Nanobody side chains at the surface of NLRC5

The target was NLRC5 from Bombina bombina, possibly a single domain of it: MLPRLKHLRNLDLKLCGILDNIFKTLAHGFRSCQHLEEIILSWNSIGDEGACALATELNHMRKLRILDLEKNQITKQGAESVTQALISCLRIQVVRLWGNKISKDDEERLLEQEPRITF

The starting nanobody, numbered sequentially along its chain like the target, was: QVQLVESGGGVVQPGRSLRLSCAASGSPLKAEIEGWYRQAPGKQRELVASIAWEYLFLNYADSVKGRFTISRDNSKNTMYLQMNSLKPEDTAVYYCYAVFTRKVVWPTIATVGYWGQGTQVTVSS

The predicted pose of the binder on its target:
């Protein structure tokens, strides 16, 4: 298990029916996946608690370039947690947040703070 | 294709027990995430219990901790939910859920998720 995940570079969990409280616990495992470059989590039901849990792990994922969270249940709070974490994550190239529960005004504000986020 | 089939639901009095089963057909590959969810009338579907990454992560809803136990019998390719000390608040449709490995092209793992059709559990006097 751990050796398999340790060397993984790309993980595609699109359309897996992942709920926020499952993802909250799963996110802590990502710190053991130091080689992950791309994580696709689109079209699930990840919310703010899961997004915040993932945000706390981003600093441990030193090779992560692409994080896809499109079409989830993330609101302003979860998006702000991710945005704040991105300040110290210089290797991340893009975080996709299109299709979540974030107002247009909040999308504009977040994009001004962190241009690597897409809506 | 993989199908998930729940069984073991029913009507019981408070304080009694039920055991739900979720059998996976179609010769699925490795289960990465699996669990039980429930939905009461007028409420959102919520987690009851889950196993992820071959038991590295066991998770229970606070409302069921100490009363419910999730387990798996690999020889029967079946997941179980043992529900003890049932309360009227446990009344819901219970769904099993699983994410299986679909394809491994190292260093990429792709998966696919399935939901069962649900089984009714009713706890009433």
């Amino acid at each position: 298990m751990l050796p398999r995940l340790k060397h993984l570079r790309n993980l595609d969990l699109k359309l897996c029916g992942i709920l926020d409280n499952i993802f909250k616990t799963l996110a802590h495992g990502f710190r053991s996946c130091q080689h992950l470059e791309e994580i696709i989590l689109s079209w699930n039901s990840i919310g703010d608690e899961g997004a915040c849990a993932l945000a706390t792990e981003l600093n441990h994922m030193r090779k992560l370039r692409i994080l896809d969270l499109e079409k989830n249940q993330i609101t302003k709070q979860g998006a702000e947690s991710v945005t704040q974490a991105l300040i110290s994550c210089l290797r991340i190239q893009v975080v996709r947040l299109w299709g979540n529960k974030i107002s247009k005004d909040d999308e504009e504000r977040l994009l001004e703070q962190e241009p690597r986020i897409t809506f | 294709q993989v199908q998930l089939v729940e069984s073991g639901g029913g009507v019981v009095q408070p304080g009694r027990s039920l055991r739900l089963s979720c059998a996976a057909s179609g010769s699925p590959l490795k289960a990465e995430i699996e669990g039980w969810y429930r939905q009461a009338p007028g409420k959102q579907r919520e987690l009851v219990a889950s196993i992820a990454w071959e038991y590295l992560f066991l998770n229970y809803a606070d409302s069921v901790k100490g009363r419910f136990t999730i387990s798996r019998d690999n020889s029967k390719n079946t997941m179980y939910l043992q529900m003890n000390s049932l309360k009227p608040e446990d009344t819901a449709v219970y769904y099993c859920y699983a994410v299986f490995t679909r394809k491994v092209v190292w260093p990429t793992i792709a998966t696919v998720g399935y939901w069962g059709q649900g089984t009714q559990v009713t706890v009433s006097s």

All structures and outcomes here came from prediction, not measurement, and real binding may differ.

The first mutant combined Y97W and V99L in CDR3. So here's the deal: it was predicted to bind worse than the starting design. The binder's Tyr97 had hydrogen-bonded to the backbone of target Cys16 and rested against Gly17 and Ile22, while its Val99 touched Cys16. Both replacements added bulk, and tryptophan lacks tyrosine's hydroxyl, but without a reliable bound structure the cause stayed uncertain.

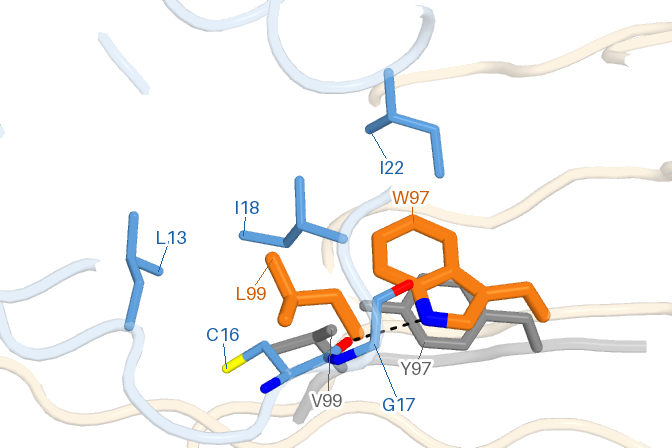
Y97W and V99L near target Cys16, Gly17 and Ile22, with old side chains gray, new ones orange and target residues blue. Each close-up shows one of several predicted models, with close polar atoms joined by dashes; the text follows the consensus of the predictions, so the two can differ.

Next came I33P in CDR1 with R102K in CDR3, and the predicted grip loosened. The binder's Ile33 had leaned on Leu26 in a target helix, whereas its Arg102 only grazed target Asp12. Proline may have distorted CDR1, though this mutant also could not be placed with confidence, and the two effects were inseparable.

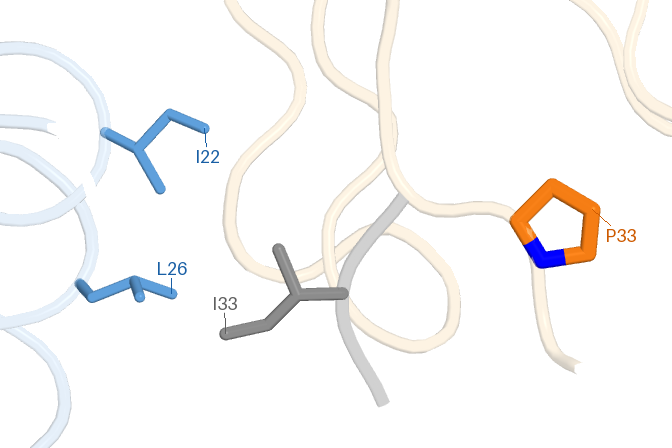
I33P near target Ile22 and Leu26, with the mutant laid onto the earlier design's pose.

After E32I in CDR1, the binder was predicted to bind far tighter, and this became the best design so far. Its Glu32 had formed a salt bridge with target Arg4; the isoleucine merely brushed target Leu2, Leu11 and Leu26. But look at the neighbors. Binder Ile33 gained packing on Ile22 and Thr25, Trp53 gained a hydrogen bond to the Leu26 backbone, and Lys30 no longer sat near the like charge of Arg4. Removing a charge from beside these leucines probably let the binder settle better against the helix.

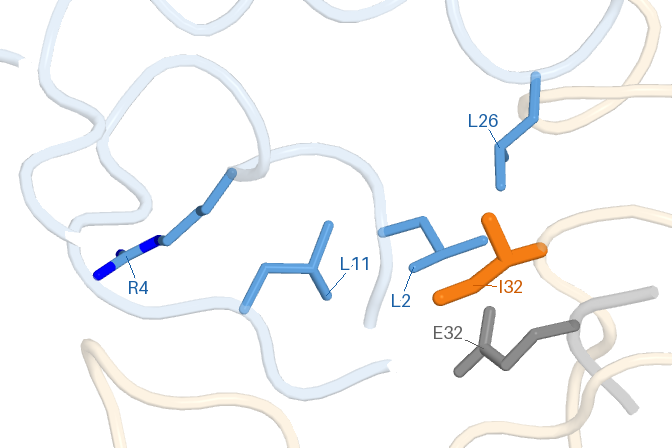
E32I among target Leu2, Arg4, Leu11 and Leu26.

With P107F and V112F in place in CDR3, the binder roughly matched the best design so far in predicted binding, and neither was kept. Phe107 packed on target Arg9 as the proline had, but lost the backbone hydrogen bonds to Arg9 and Asn10. Position 112 only skimmed target Cys16, before and after. The larger rings apparently offered little, and gains and losses elsewhere may have balanced.

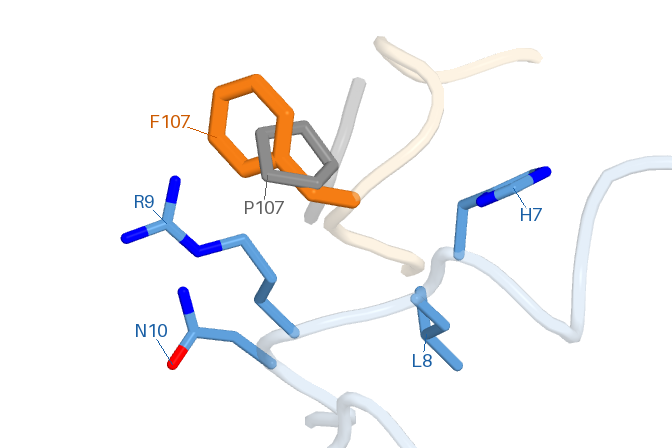
P107F beside target His7, Leu8, Arg9 and Asn10.

After F57Q and N59H in CDR2, the binder was expected to hold on far more loosely than the best design so far. Its Phe57 had lain over His28 and Gly29 on the target helix, and its Asn59 had hydrogen-bonded to Thr25. Glycine leaves room for a flat ring, which flexible, polar glutamine would imitate poorly. Still, no dependable pose emerged, and the histidine could have contributed.

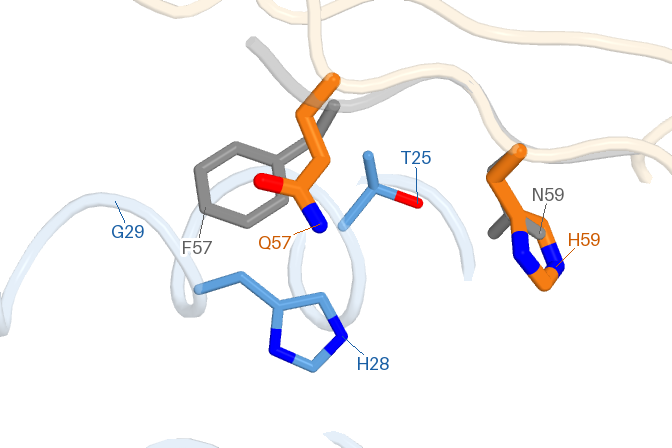
F57Q and N59H near target Thr25, His28 and Gly29, with the mutant laid onto the earlier design's pose.

As for A52P in CDR2 with T108E in CDR3, that mutant was predicted to bind worse. Glu108 kept the threonine's hydrogen bond and packing with target Asn10, while Pro52 lost the alanine's faint touch on Thr25. Binder Glu54 gained contacts with Arg4 and Leu5, but Ile33 left Ile22 and Thr25, and Trp53 lost its bond to Leu26. Perhaps the proline reshaped CDR2, although it was not tested alone.

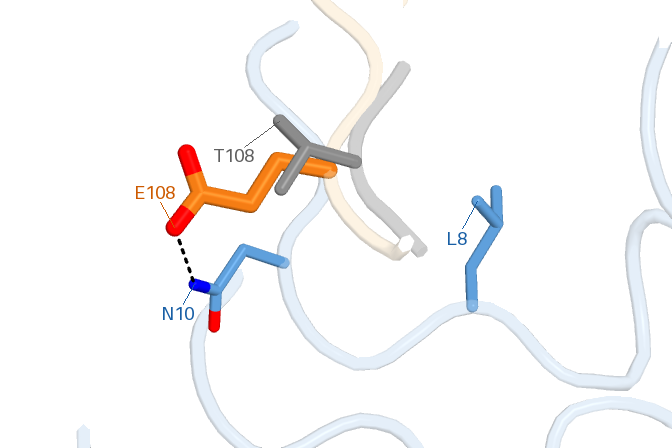
T108E next to target Leu8 and Asn10.

The modelled grip of the mutant carrying L56Y in CDR2 and Y97E in CDR3 loosened sharply. Binder Leu56 had hardly reached target Ser32, whereas Tyr97 had both packed and hydrogen-bonded around the Cys16 loop. Glutamate would put a charge where the ring had met Gly17 and Ile22. That was a plausible cost, but the pose was too uncertain to confirm it or clear Tyr56.

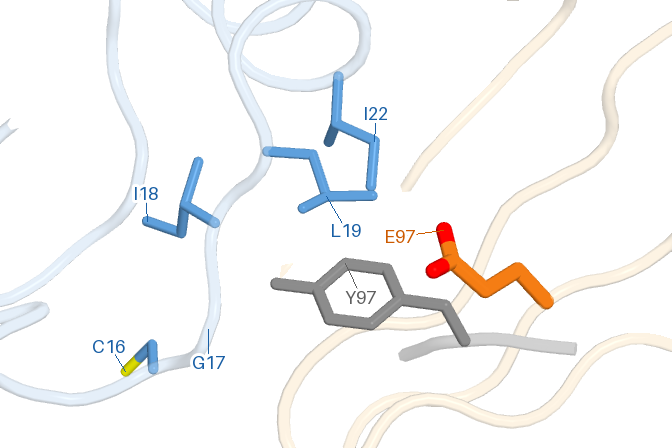
Y97E by target Cys16, Gly17, Ile18, Leu19 and Ile22.

After P107G alone, the binder was expected to bind more loosely. The glycine preserved the backbone hydrogen bonds to target Arg9 and Asn10 but gave up the packing on Arg9, and binder Trp106 came away from His7. Since phenylalanine had kept that packing and been tolerated, a side chain against Arg9 seemed useful. Glycine may also have made the loop too flexible.

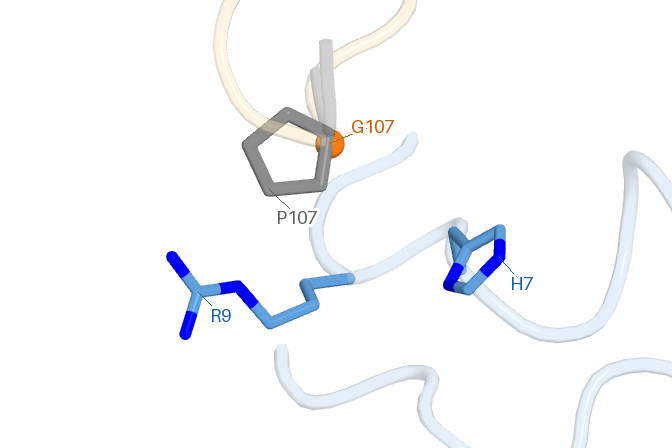
P107G near target His7 and Arg9.

With A52P and P107I in place, the binder fell far short of the best design so far in predicted binding. Its Ala52 had sat lightly by target Thr25 and its Pro107 against Arg9, and no trustworthy pose showed what became of either site. Both mutants containing Pro52 had now fared worse, which cast suspicion on it, though branched isoleucine might also have strained CDR3.

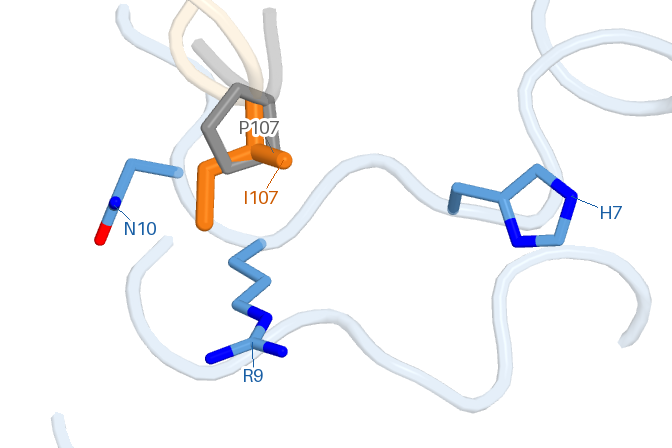
P107I near target His7, Arg9 and Asn10.

After L56V in CDR2, the binder was predicted to hold on about as tightly as the best design so far, so the leucine stayed. It had only just reached target Ser32, and the shorter valine made no consistent contact. This position seemed to contribute little.

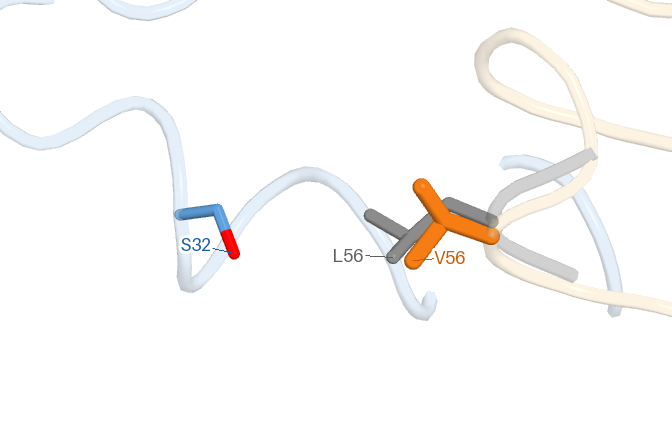
L56V near target Ser32.

Then came W53T, also in CDR2, and here the prediction was much worse binding. The binder's Trp53 had nestled among target Leu5, Leu26, Gly29, Phe30 and Cys33 while hydrogen-bonding to the Leu26 backbone. Threonine just grazed Leu5, and binder Ile33 and Phe57 lost helix contacts too. The indole, a broad nonpolar surface with a hydrogen-bond donor, evidently served as an anchor that a small side chain could not replace.

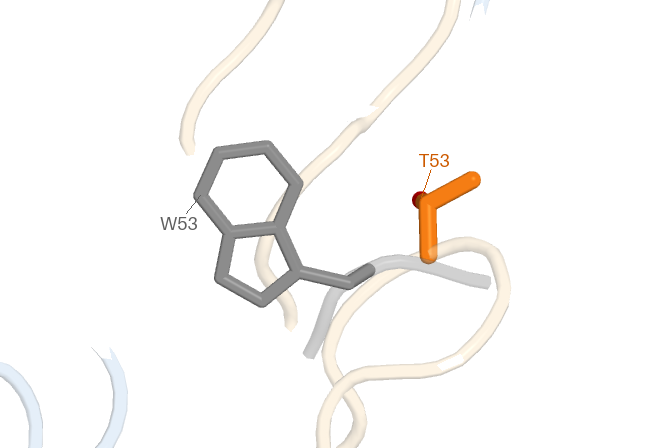
W53T, with the old binder laid onto the new pose and no target residue close enough to be drawn.

With I109V and T111G in CDR3, the predicted grip tightened, and both were carried forward. This stretch of the binder ran alongside a target strand. Val109 kept the backbone hydrogen bonds to Asn10 and Asp12 and the packing on Leu8 and Leu11, and also met Leu5. Gly111 kept its backbone bond to Asp12 but shed the threonine's side-chain bond there and its packing on Leu13. Smaller residues may have allowed a snugger fit, as binder Ile32 now packed on Leu26, but neither replacement could take the credit alone.

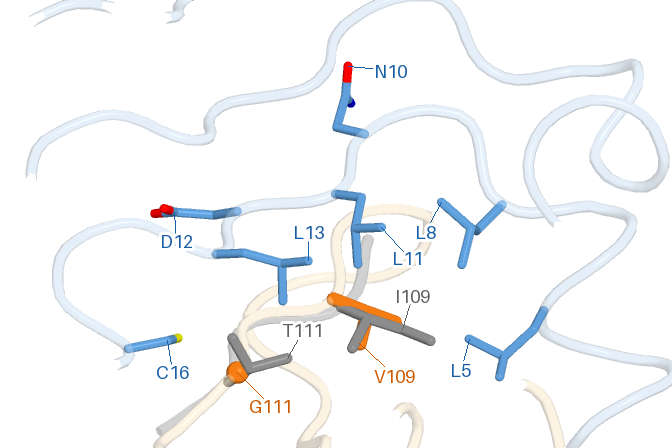
I109V and T111G along target Leu5, Leu8, Asn10, Leu11, Asp12 and Leu13.

After F57Y in CDR2 and W106P in CDR3, the binder was predicted to bind tighter, making this the best design so far. Tyr57 still covered target His28 and Gly29 and added a hydrogen bond to the His28 backbone. Pro106 abandoned the tryptophan's contacts with Arg4, His7 and Leu8, while binder Pro107 and Thr108 lost their hydrogen bonds to Arg9 and Asn10. The new hydroxyl may have helped, or proline may have stiffened the loop; the contacts alone did not settle it.

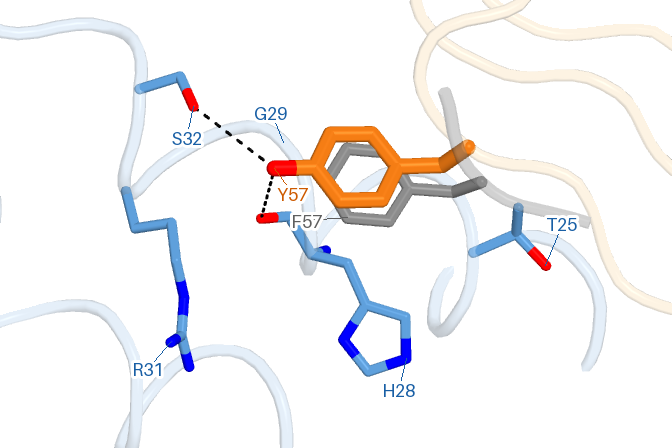
F57Y beside target Thr25, His28, Gly29, Arg31 and Ser32.

With V99L in place by itself, the binder was computed to underperform the best design so far. The valine had touched target Cys16, and leucine reached Leu13 and Ile18 as well. However, binder Tyr97 lost hydrogen bonds to the backbone of Gly17 and Ile18, and Ile32 left Leu11. The extra bulk probably displaced more useful contacts, which was also consistent with the first mutant.

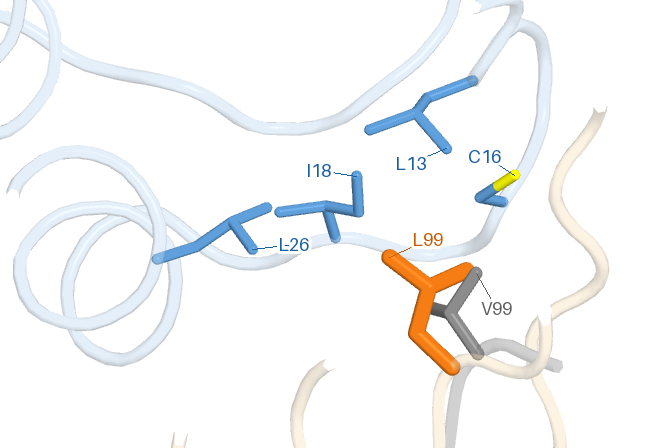
V99L among target Leu13, Cys16, Ile18 and Leu26.

After E54L in CDR2 and T108S in CDR3, the binder was expected to hold on more loosely than the best design so far. Glu54 had packed on target Met1, Leu2 and Leu5, whereas leucine, though more hydrophobic, touched only Met1. Ser108 traded packing on Asn10 for a hydrogen bond, and binder Pro107 regained its backbone bonds to Arg9 and Asn10. Lost packing at either position may have outweighed those bonds.

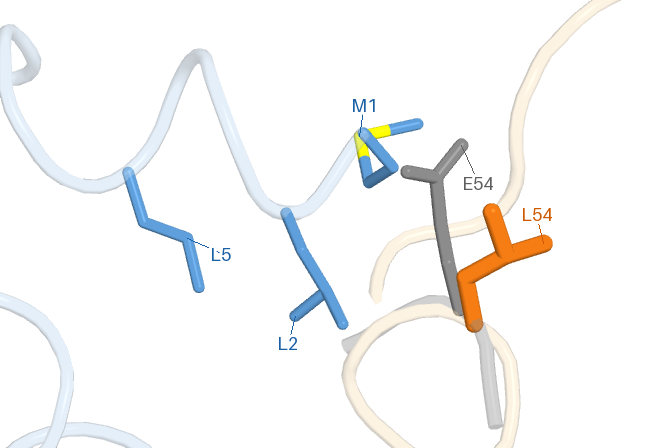
E54L by target Met1, Leu2 and Leu5.

The best design overall carried E32I, F57Y, W106P, I109V and T111G, and was predicted, with a confident interface, to bind far better than the start: QVQLVESGGGVVQPGRSLRLSCAASGSPLKAIIEGWYRQAPGKQRELVASIAWEYLYLNYADSVKGRFTISRDNSKNTMYLQMNSLKPEDTAVYYCYAVFTRKVVPPTVAGVGYWGQGTQVTVSS

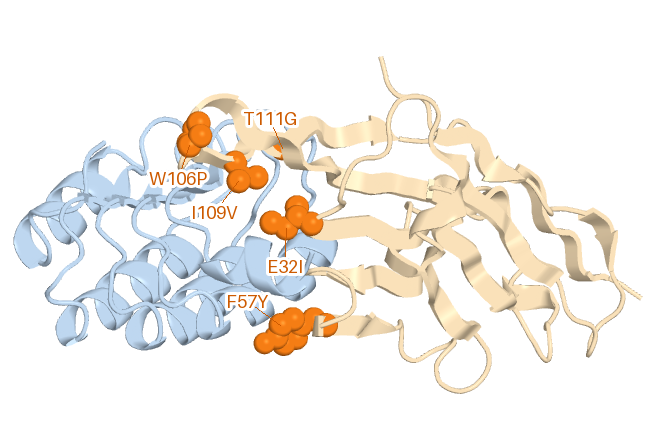
The final complex, with the target pale blue, the binder pale orange and side chains that differ from the start as orange spheres.

So what did this target want? Along its helix from Asn21 to Ser32, the predictions favored nonpolar and aromatic binder side chains: isoleucine at 32 and 33, tryptophan at 53, and a ring at 57, with tyrosine adding a backbone hydrogen bond. The clearest evidence was for isoleucine over glutamate at 32 and for keeping Trp53. Framework Tyr37, Leu47 and Trp115 covered target Leu19 to Ile22, though they were never varied.

Along the target's strand, the predictions favored backbone pairing through compact Val109 and Gly111, with the binder's Pro107 against Arg9. At the Cys16 loop, they favored Tyr97 beside a small Val99. Binder position 56 tolerated shortening, and Trp106 appeared dispensable. The things to avoid were shrinking Trp53, enlarging Val99 and putting glycine at 107. Less certainly, since they came in pairs, so were proline at 33 or 52, glutamine at 57, leucine at 54 and the tested replacements of Tyr97.